The binder covered an exposed helix of an archaeal CRM domain-containing protein, along with a neighbouring loop and the start of another helix. Acidic and amide side chains lay among small hydrophobic patches on this surface. The binder was a 125-residue nanobody, numbered here sequentially along its chain rather than by an antibody convention. All structures were predicted, and every verdict on binding was computed from them, not measured.

Target sequence: MMKAPLHIIKYAKNRDLLVSLRIGKEGVTDSLIKELDAQLRSKNIIKLKANKQILASSEQRNTVFLDLANSTNSSLIFQRGNVAVYWRPK

Starting nanobody: QVQLQESGGGLVQPGGSLRLSCAASGLVDSIYSIGWFRQAPGKEREFVAMIRWYGTITDYADSVKGRFTISRDNGKNTVYLQMDSLKPEDTAVYYCAAQVVVTVGGRLQISKFSWGQGTQVTVSS

Folding the sequences together gives this model.
């Protein structure tokens, strides 16, 4: 696992970073993985949000967010509530 | 810890069908994946099928593709393995297995497998 540089971590928390992907009620699907992978190829840092009430507990959110990082070979560098930020260098 | 209880094993003729069930309890909100391994006498435990809990991703061993189907019950913490076109080579103890997400030192990690006690499937004339 590659550690993110400090400036990337700071950007991950920046309000200028917009949500560009959402998780629906079907959870982790092939199409979601492919879309996150495509966005990470285009832009190294991607912010995503789970729709409210889809993942009711922090444990469910942690599980889904980690699954997506593993599925796209990326790093989960920030999470809070229903929001997660992923980083993949290059 | 997640606890796993298998059921549905038994004796069936070649070409027959069985449906295995695995009920999960404890840590059920943290389940990353649940699935099945099997172990025939004198052989190593081998992967059969797996489903990712919060989504639609499944995976199968080549030897069972097209014959076995893994699924889950919406609203219950139960996974099923539908086994069709059974062959004598499918004879084994079938183990339910699960991984969960845990936090270790502030970091999320996928755990090692937790195992059920196993259920015997015998395919014989």

In the starting model, which served as the first working design, CDR1 lay along the main helix, CDR2 bridged that helix and the loop around the target's Val28, and CDR3 rested against the target's Leu66.

The first step, Tyr54→Lys in CDR2, reduced predicted binding. The tyrosine had packed against the target's Gln60, Thr63 and Val64. Lysine kept the backbone hydrogen bond to the target's Val28 but packed only against Val64, suggesting that a narrow, flexible chain could not replace a broad ring.

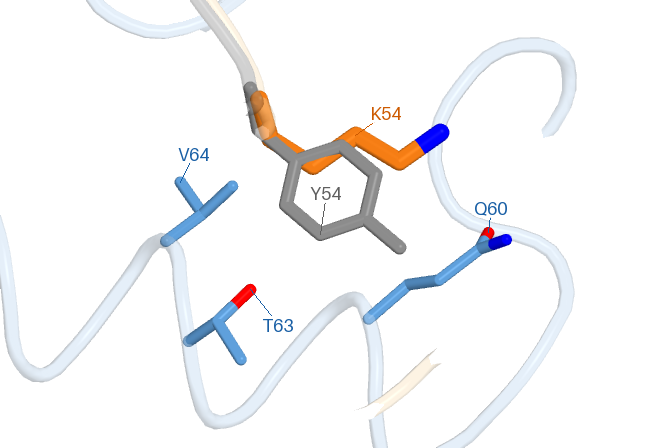
Tyr54→Lys beside the target's Gln60, Thr63 and Val64, with the old side chain gray, the new one orange and target residues blue. Each close-up shows one of several predicted models, with close polar atoms joined by dashes; the text counts only contacts that most of the models share.

Arg52→Asn and Tyr54→Phe, both in CDR2, together caused a large predicted loss. Arg52 had formed a salt bridge with the target's Asp67 and a hydrogen bond with Ser71. Losing that charge pairing was a plausible cause, but the variant could not be placed reliably, and neither change was isolated.

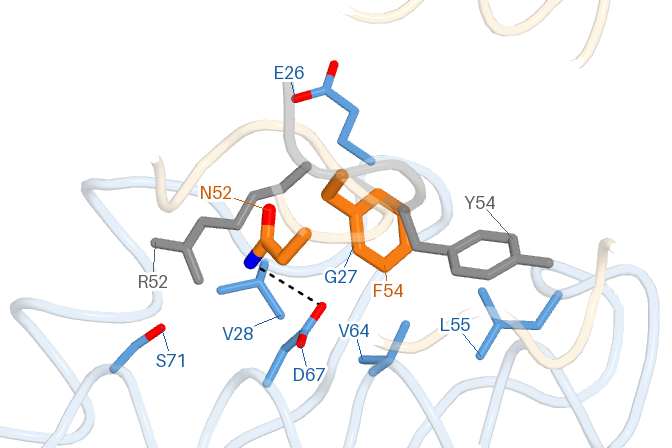
Arg52→Asn and Tyr54→Phe near the target's Val28, Val64, Asp67 and Ser71.

With Ser30→Asp and Ile31→Gly in CDR1 and Thr56→Ser in CDR2, the modelled interaction became far weaker. No dependable binding geometry emerged. Ser30 had grazed the target's Glu59, which might repel an aspartate, and glycine might have loosened CDR1. Thr56 had packed against the target's Thr29.

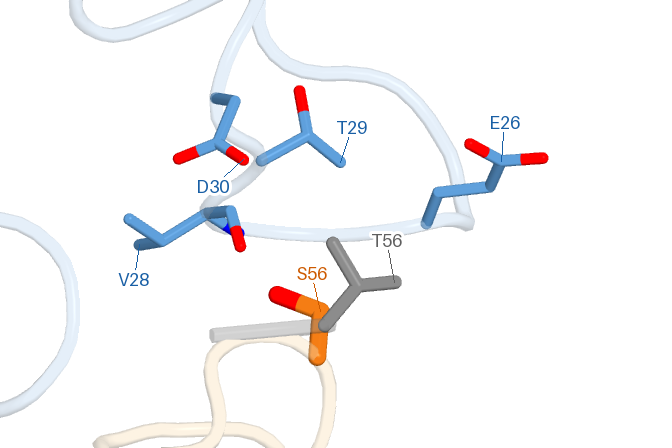
Thr56→Ser, overlaid on the earlier design's pose, near the target's Val28, Thr29 and Asp30.

Val28→Ile in the binder's CDR1 outperformed the working design in silico and was carried forward. Neither side chain made steady contact with the target, so the contacts did not explain the gain.

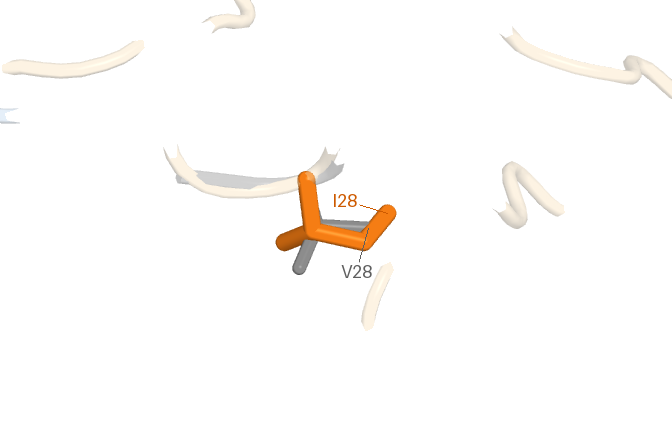
The binder's Val28→Ile, with no target residue near enough to draw.

Next door, Asp29→Thr was predicted to be deleterious. The aspartate had hydrogen-bonded to the target's Ser57 and Gln60, whereas threonine only brushed the helix. Those bonds apparently outweighed the cost of holding a negative charge near the target's Glu59.

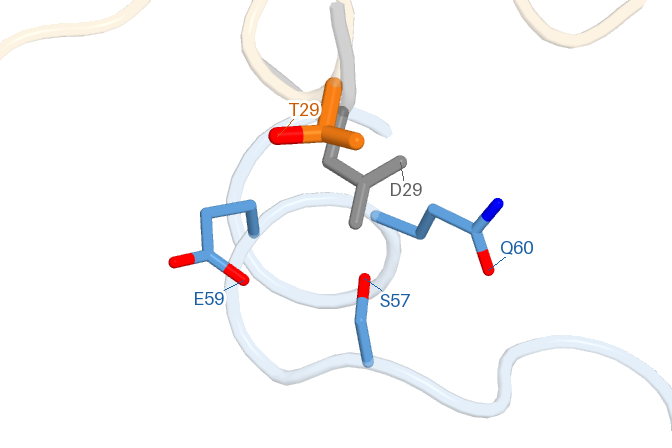
Asp29→Thr beside the target's Ser57, Glu59 and Gln60.

In CDR3, Leu108→Ala sharply reduced predicted binding. Leucine had packed against the target's Asn62 and Leu66, while alanine scarcely reached Leu66. The shorter side chain probably left this hydrophobic patch uncovered.

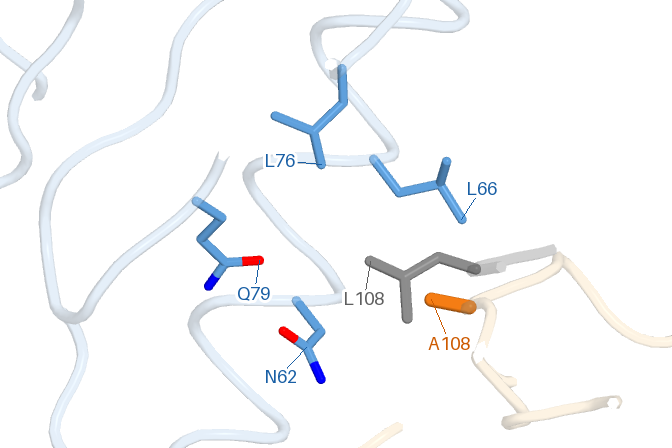
Leu108→Ala near the target's Asn62 and Leu66.

Leu108→Phe underperformed by a wide margin in silico. The ring still packed against the target's Asn62 and Leu66, so the contacts alone gave no explanation. Taken with the alanine result, this suggested a site sensitive to shape, where a branched aliphatic chain fitted better than a methyl group or a rigid ring.

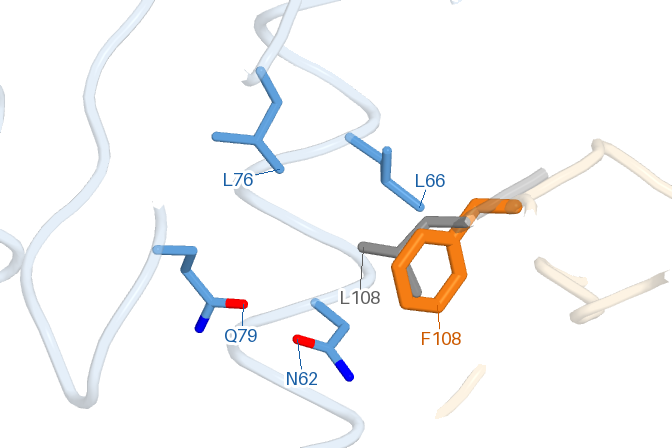
Leu108→Phe near the target's Asn62 and Leu66.

Pairing Tyr32→Phe in CDR1 with Thr56→Ser gave a predicted loss. Phe32 kept its packing on the target's Asp67 and added Asn70. Ser56, however, lost threonine's backbone hydrogen bond to the target's Val28, and the binder's Ile57 drew away from the target's Thr29 and Asp30. A looser hold by CDR2 may have been responsible.

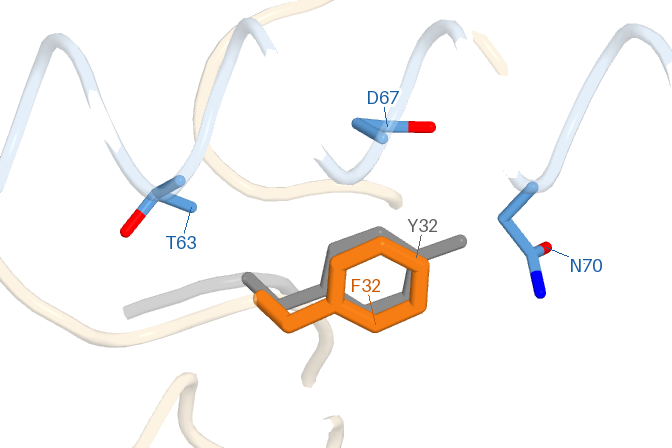
Tyr32→Phe beside the target's Thr63, Asp67 and Asn70.

Ser30→Thr left predicted binding essentially unchanged. The larger side chain packed against the target's Glu59, which serine had only grazed, but this added contact brought no evident benefit.

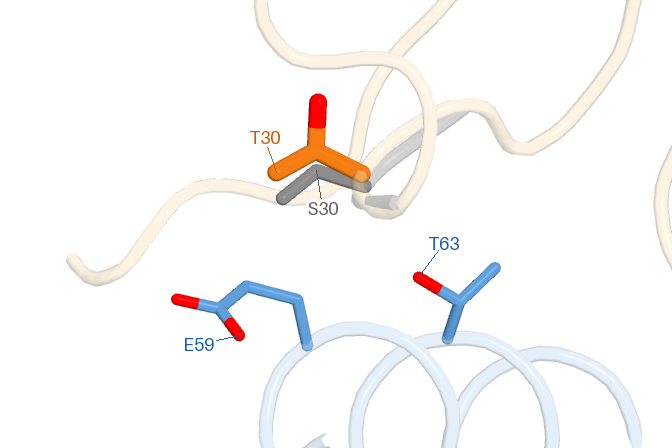
Ser30→Thr beside the target's Glu59 and Thr63.

Asp29→Asn combined with Tyr54→Asp was predicted to be strongly deleterious. The variant's placement was too uncertain to read contacts from. The changes removed the carboxylate that had bonded to the target's Ser57 and Gln60, and put a charge where a ring had covered Val64. Either could have been costly.

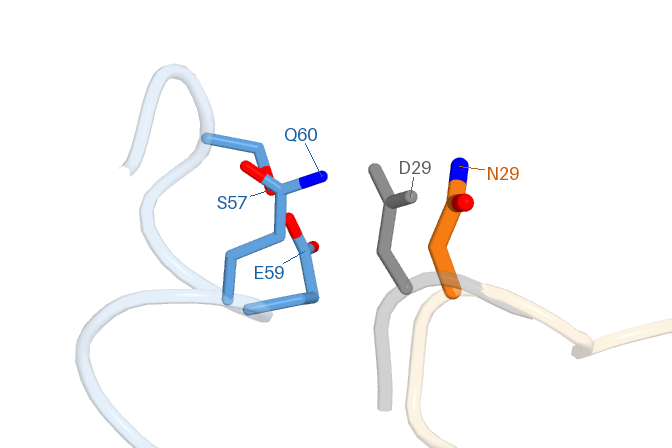
Asp29→Asn, overlaid on the earlier design's pose, near the target's Ser57, Glu59 and Gln60.

Tyr32→Phe and Ser33→Arg in CDR1, with Ile57→Arg in CDR2, improved predicted binding, and all three entered the working design. Ile57 had packed against the target's Val28, Thr29, Asp30 and Ile33. Arginine kept only Ile33 among these, but formed a salt bridge with Asp67 and a hydrogen bond with Ser71, joining the binder's Arg52, which now also bonded to Asn70. Phe32 packed on the target's Asp67 and Asn70, while Arg33 made no steady contact.

The binder's Tyr54 and Thr56 meanwhile lost their backbone bonds to the target's Val28, and its Asp29 gained a backbone hydrogen bond with the target's Thr63. The nanobody seemed to have traded its hold on the loop for a firmer one on the helix, although no single change could be credited.

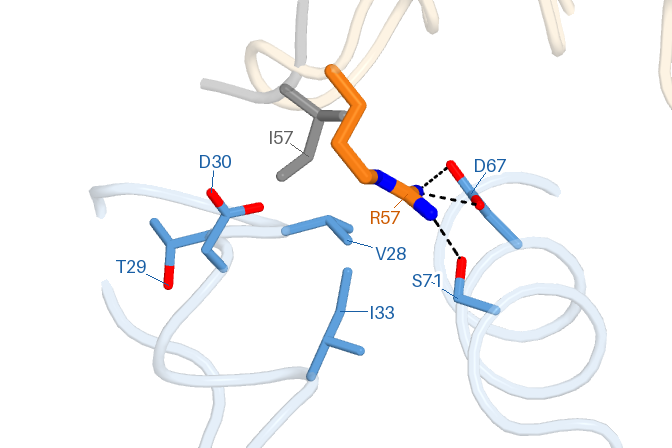
Ile57→Arg among the target's Val28, Thr29, Asp30, Ile33, Asp67 and Ser71.

The modelled interaction weakened with Asp29→Tyr, Thr56→Trp and the CDR3 change Arg107→Met. Tyr29 retained packing on the target's Gln60 and the backbone bond with Thr63, but lacked aspartate's hydrogen bonds to Ser57 and Gln60, a likely contributor to the loss. Trp56 found no steady partner, and Met107 packed against the target's Met1.

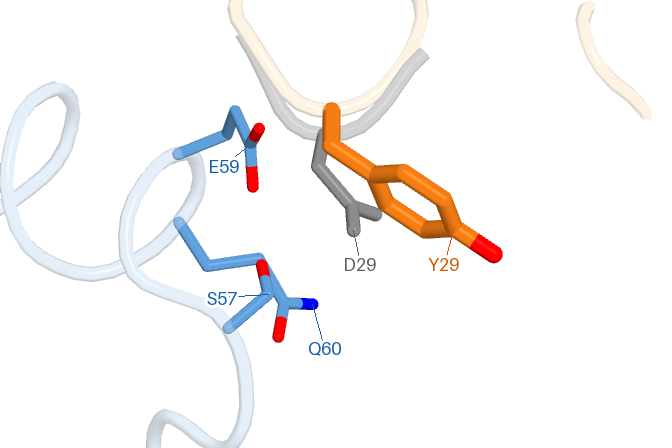
Asp29→Tyr beside the target's Ser57, Glu59 and Gln60.

Ser30→Thr with Gly55→Ser in CDR2 was predicted to be neutral, and neither was retained. Thr30 again packed on the target's Glu59, while Ser55 packed on the target's Val28 and hydrogen-bonded to Asp67. The binder's Leu108 lost its packing on Leu66, which may have offset these additions.

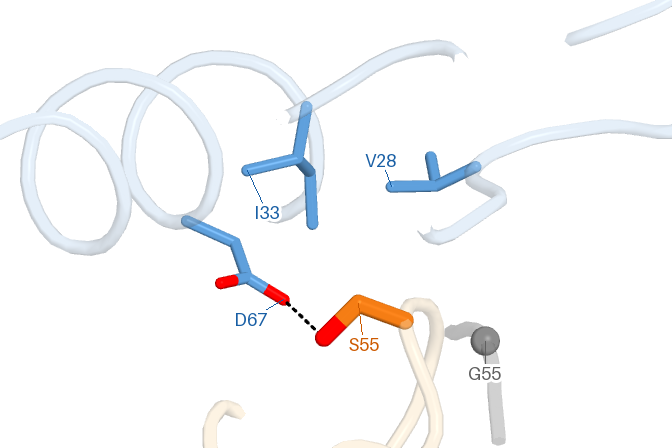
Gly55→Ser near the target's Val28, Ile33 and Asp67.

A large predicted loss followed Asp29→Ser. Serine packed against the target's Glu59 but made none of aspartate's hydrogen bonds with Ser57, Gln60 or Thr63. As with threonine, a small hydroxyl side chain appeared unable to stand in for the carboxylate.

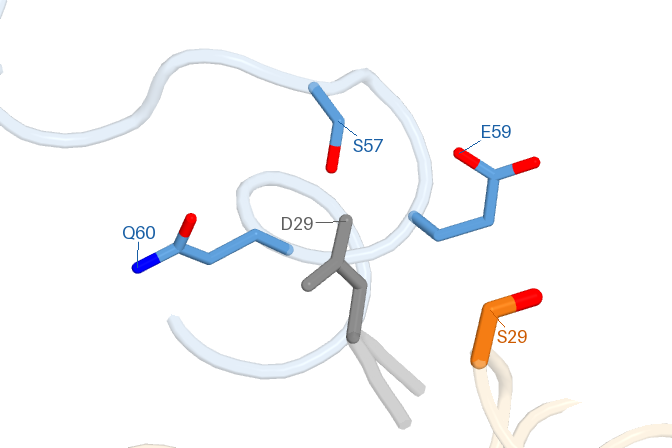
Asp29→Ser beside the target's Ser57, Glu59 and Gln60.

Ser30→Asn together with Ile110→Pro in CDR3 greatly reduced predicted binding. Pro110 packed on the target's Leu66, which isoleucine had only skimmed, and Asn30 stayed marginal. However, the binder's Asp29 lost its bond to the target's Ser57 and its packing on Gln60. Either change might have disturbed the seating of the loops, proline by constraining the backbone.

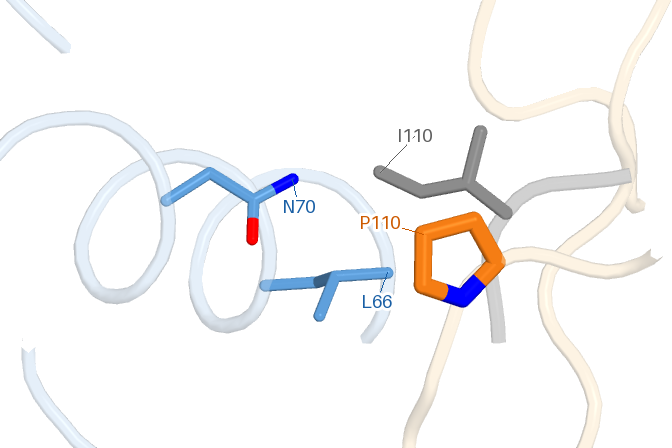
Ile110→Pro near the target's Leu66 and Asn70.

The variant carrying Ser30→Gly, Arg57→Ser and the CDR3 change Gln109→Glu underperformed badly in silico. Ser57 gave up arginine's salt bridge with the target's Asp67, its bond to Ser71 and its packing on Ile33, probably a substantial part of the loss. Gly30 gained a backbone bond with the target's Thr63 as Asp29 lost its own, and position 109 remained peripheral.

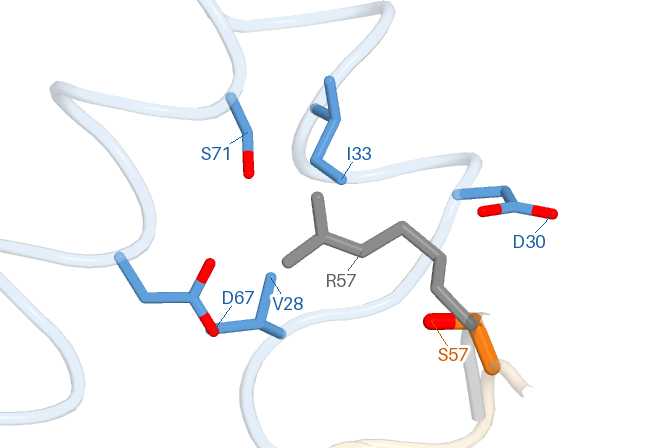
Arg57→Ser near the target's Val28, Asp30, Ile33, Asp67 and Ser71.

Thr56→Ser with Arg107→Glu gave a predicted gain, and both joined the working design. The old residues had only grazed the target, at Val28 and Met1 respectively, and the new ones made no steady contact, leaving the gain unexplained. Ser56 had appeared in earlier losses, but Thr56 had since relinquished its hold on the target's loop, so there may have been less to lose.

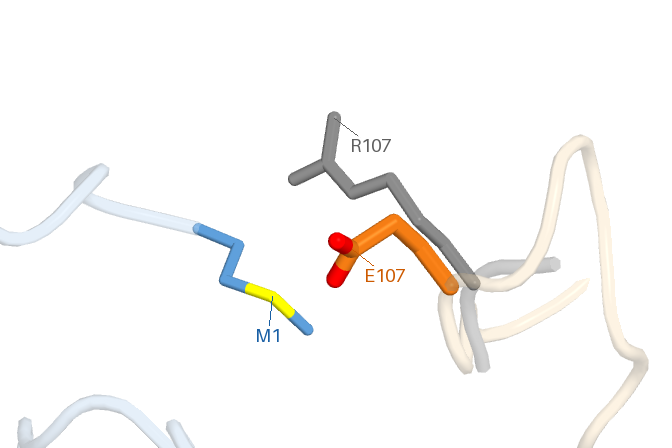
Arg107→Glu near the target's Met1.

Predicted binding fell steeply with Arg52→Asn, Leu108→Pro and Ile110→Thr. Asn52 hydrogen-bonded to the target's Asp67, Asn70 and Ser71, but could not supply a salt bridge. Pro108 kept contact with Leu66 and lost Asn62, while Thr110 only brushed Leu66. Both the missing charge and a reshaped CDR3 could have contributed.

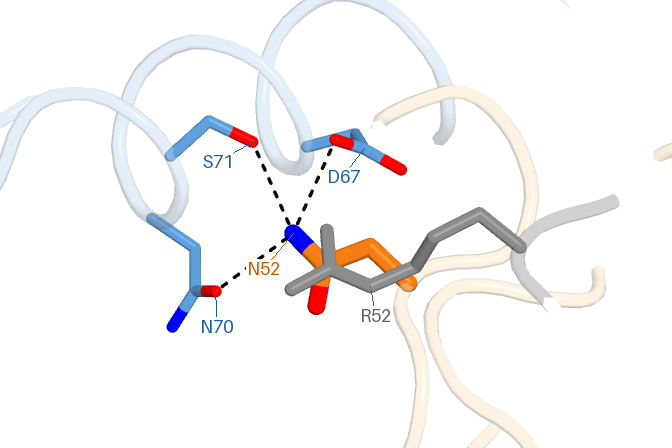
Arg52→Asn beside the target's Asp67, Asn70 and Ser71.

Ser30→Asn, with Val101→Gln and Ile110→Leu in CDR3, made the modelled interaction much weaker. No trustworthy arrangement of the complex was found. Val101 had packed against the target's Asn62, Thr63 and Leu66, where a longer, polar glutamine might fit poorly, though its effect was not isolated.

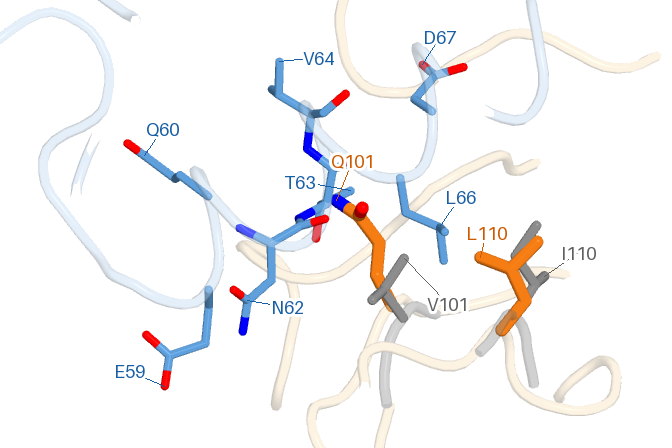
Val101→Gln and Ile110→Leu, overlaid on the earlier design's pose, near the target's Asn62, Thr63, Leu66 and Asp67.

The best design overall carried Val28→Ile, Tyr32→Phe, Ser33→Arg, Thr56→Ser, Ile57→Arg and Arg107→Glu. It far outperformed the starting nanobody in silico, and its interface was predicted with confidence.

Final nanobody: QVQLQESGGGLVQPGGSLRLSCAASGLIDSIFRIGWFRQAPGKEREFVAMIRWYGSRTDYADSVKGRFTISRDNGKNTVYLQMDSLKPEDTAVYYCAAQVVVTVGGELQISKFSWGQGTQVTVSS

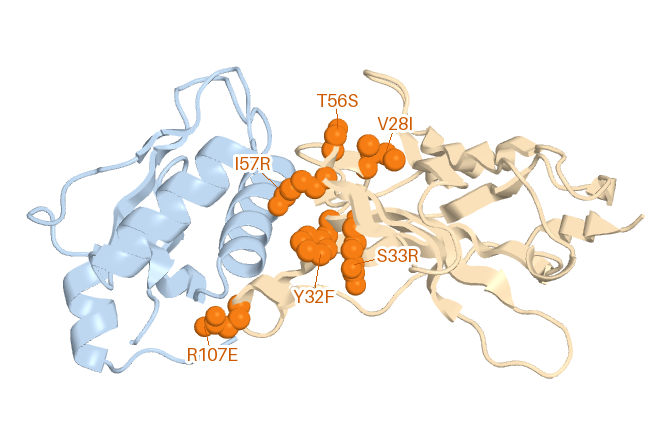
The final complex, with the target pale blue, the binder pale orange and side chains that differ from the start shown as orange spheres.

The predictions favored a binder that gripped the target's main helix along its length. At one end, they favored aspartate at binder position 29, hydrogen-bonding to the target's Ser57 and Gln60 despite nearby Glu59. At the other, they favored arginines at 52 and 57, pairing with the target's Asp67 and bonding to Ser71, although these positions were changed only alongside others. Between them, the best model used a tyrosine ring at 54 over the target's Gln60, Thr63 and Val64, phenylalanine at 32 against Asp67 and Asn70, and compact aliphatic side chains, Val101 and Leu108, around Asn62 and Leu66.

The predictions disfavored replacing Asp29, trading the ring at 54 for lysine, and making Leu108 either much smaller or aromatic. Combinations that removed either interface arginine or put proline into CDR3 also fared poorly. Extra contacts at the rim, as from Thr30, brought no predicted benefit, and preserving the central hydrogen bonds, charge pairs and close hydrophobic fit appeared to matter more.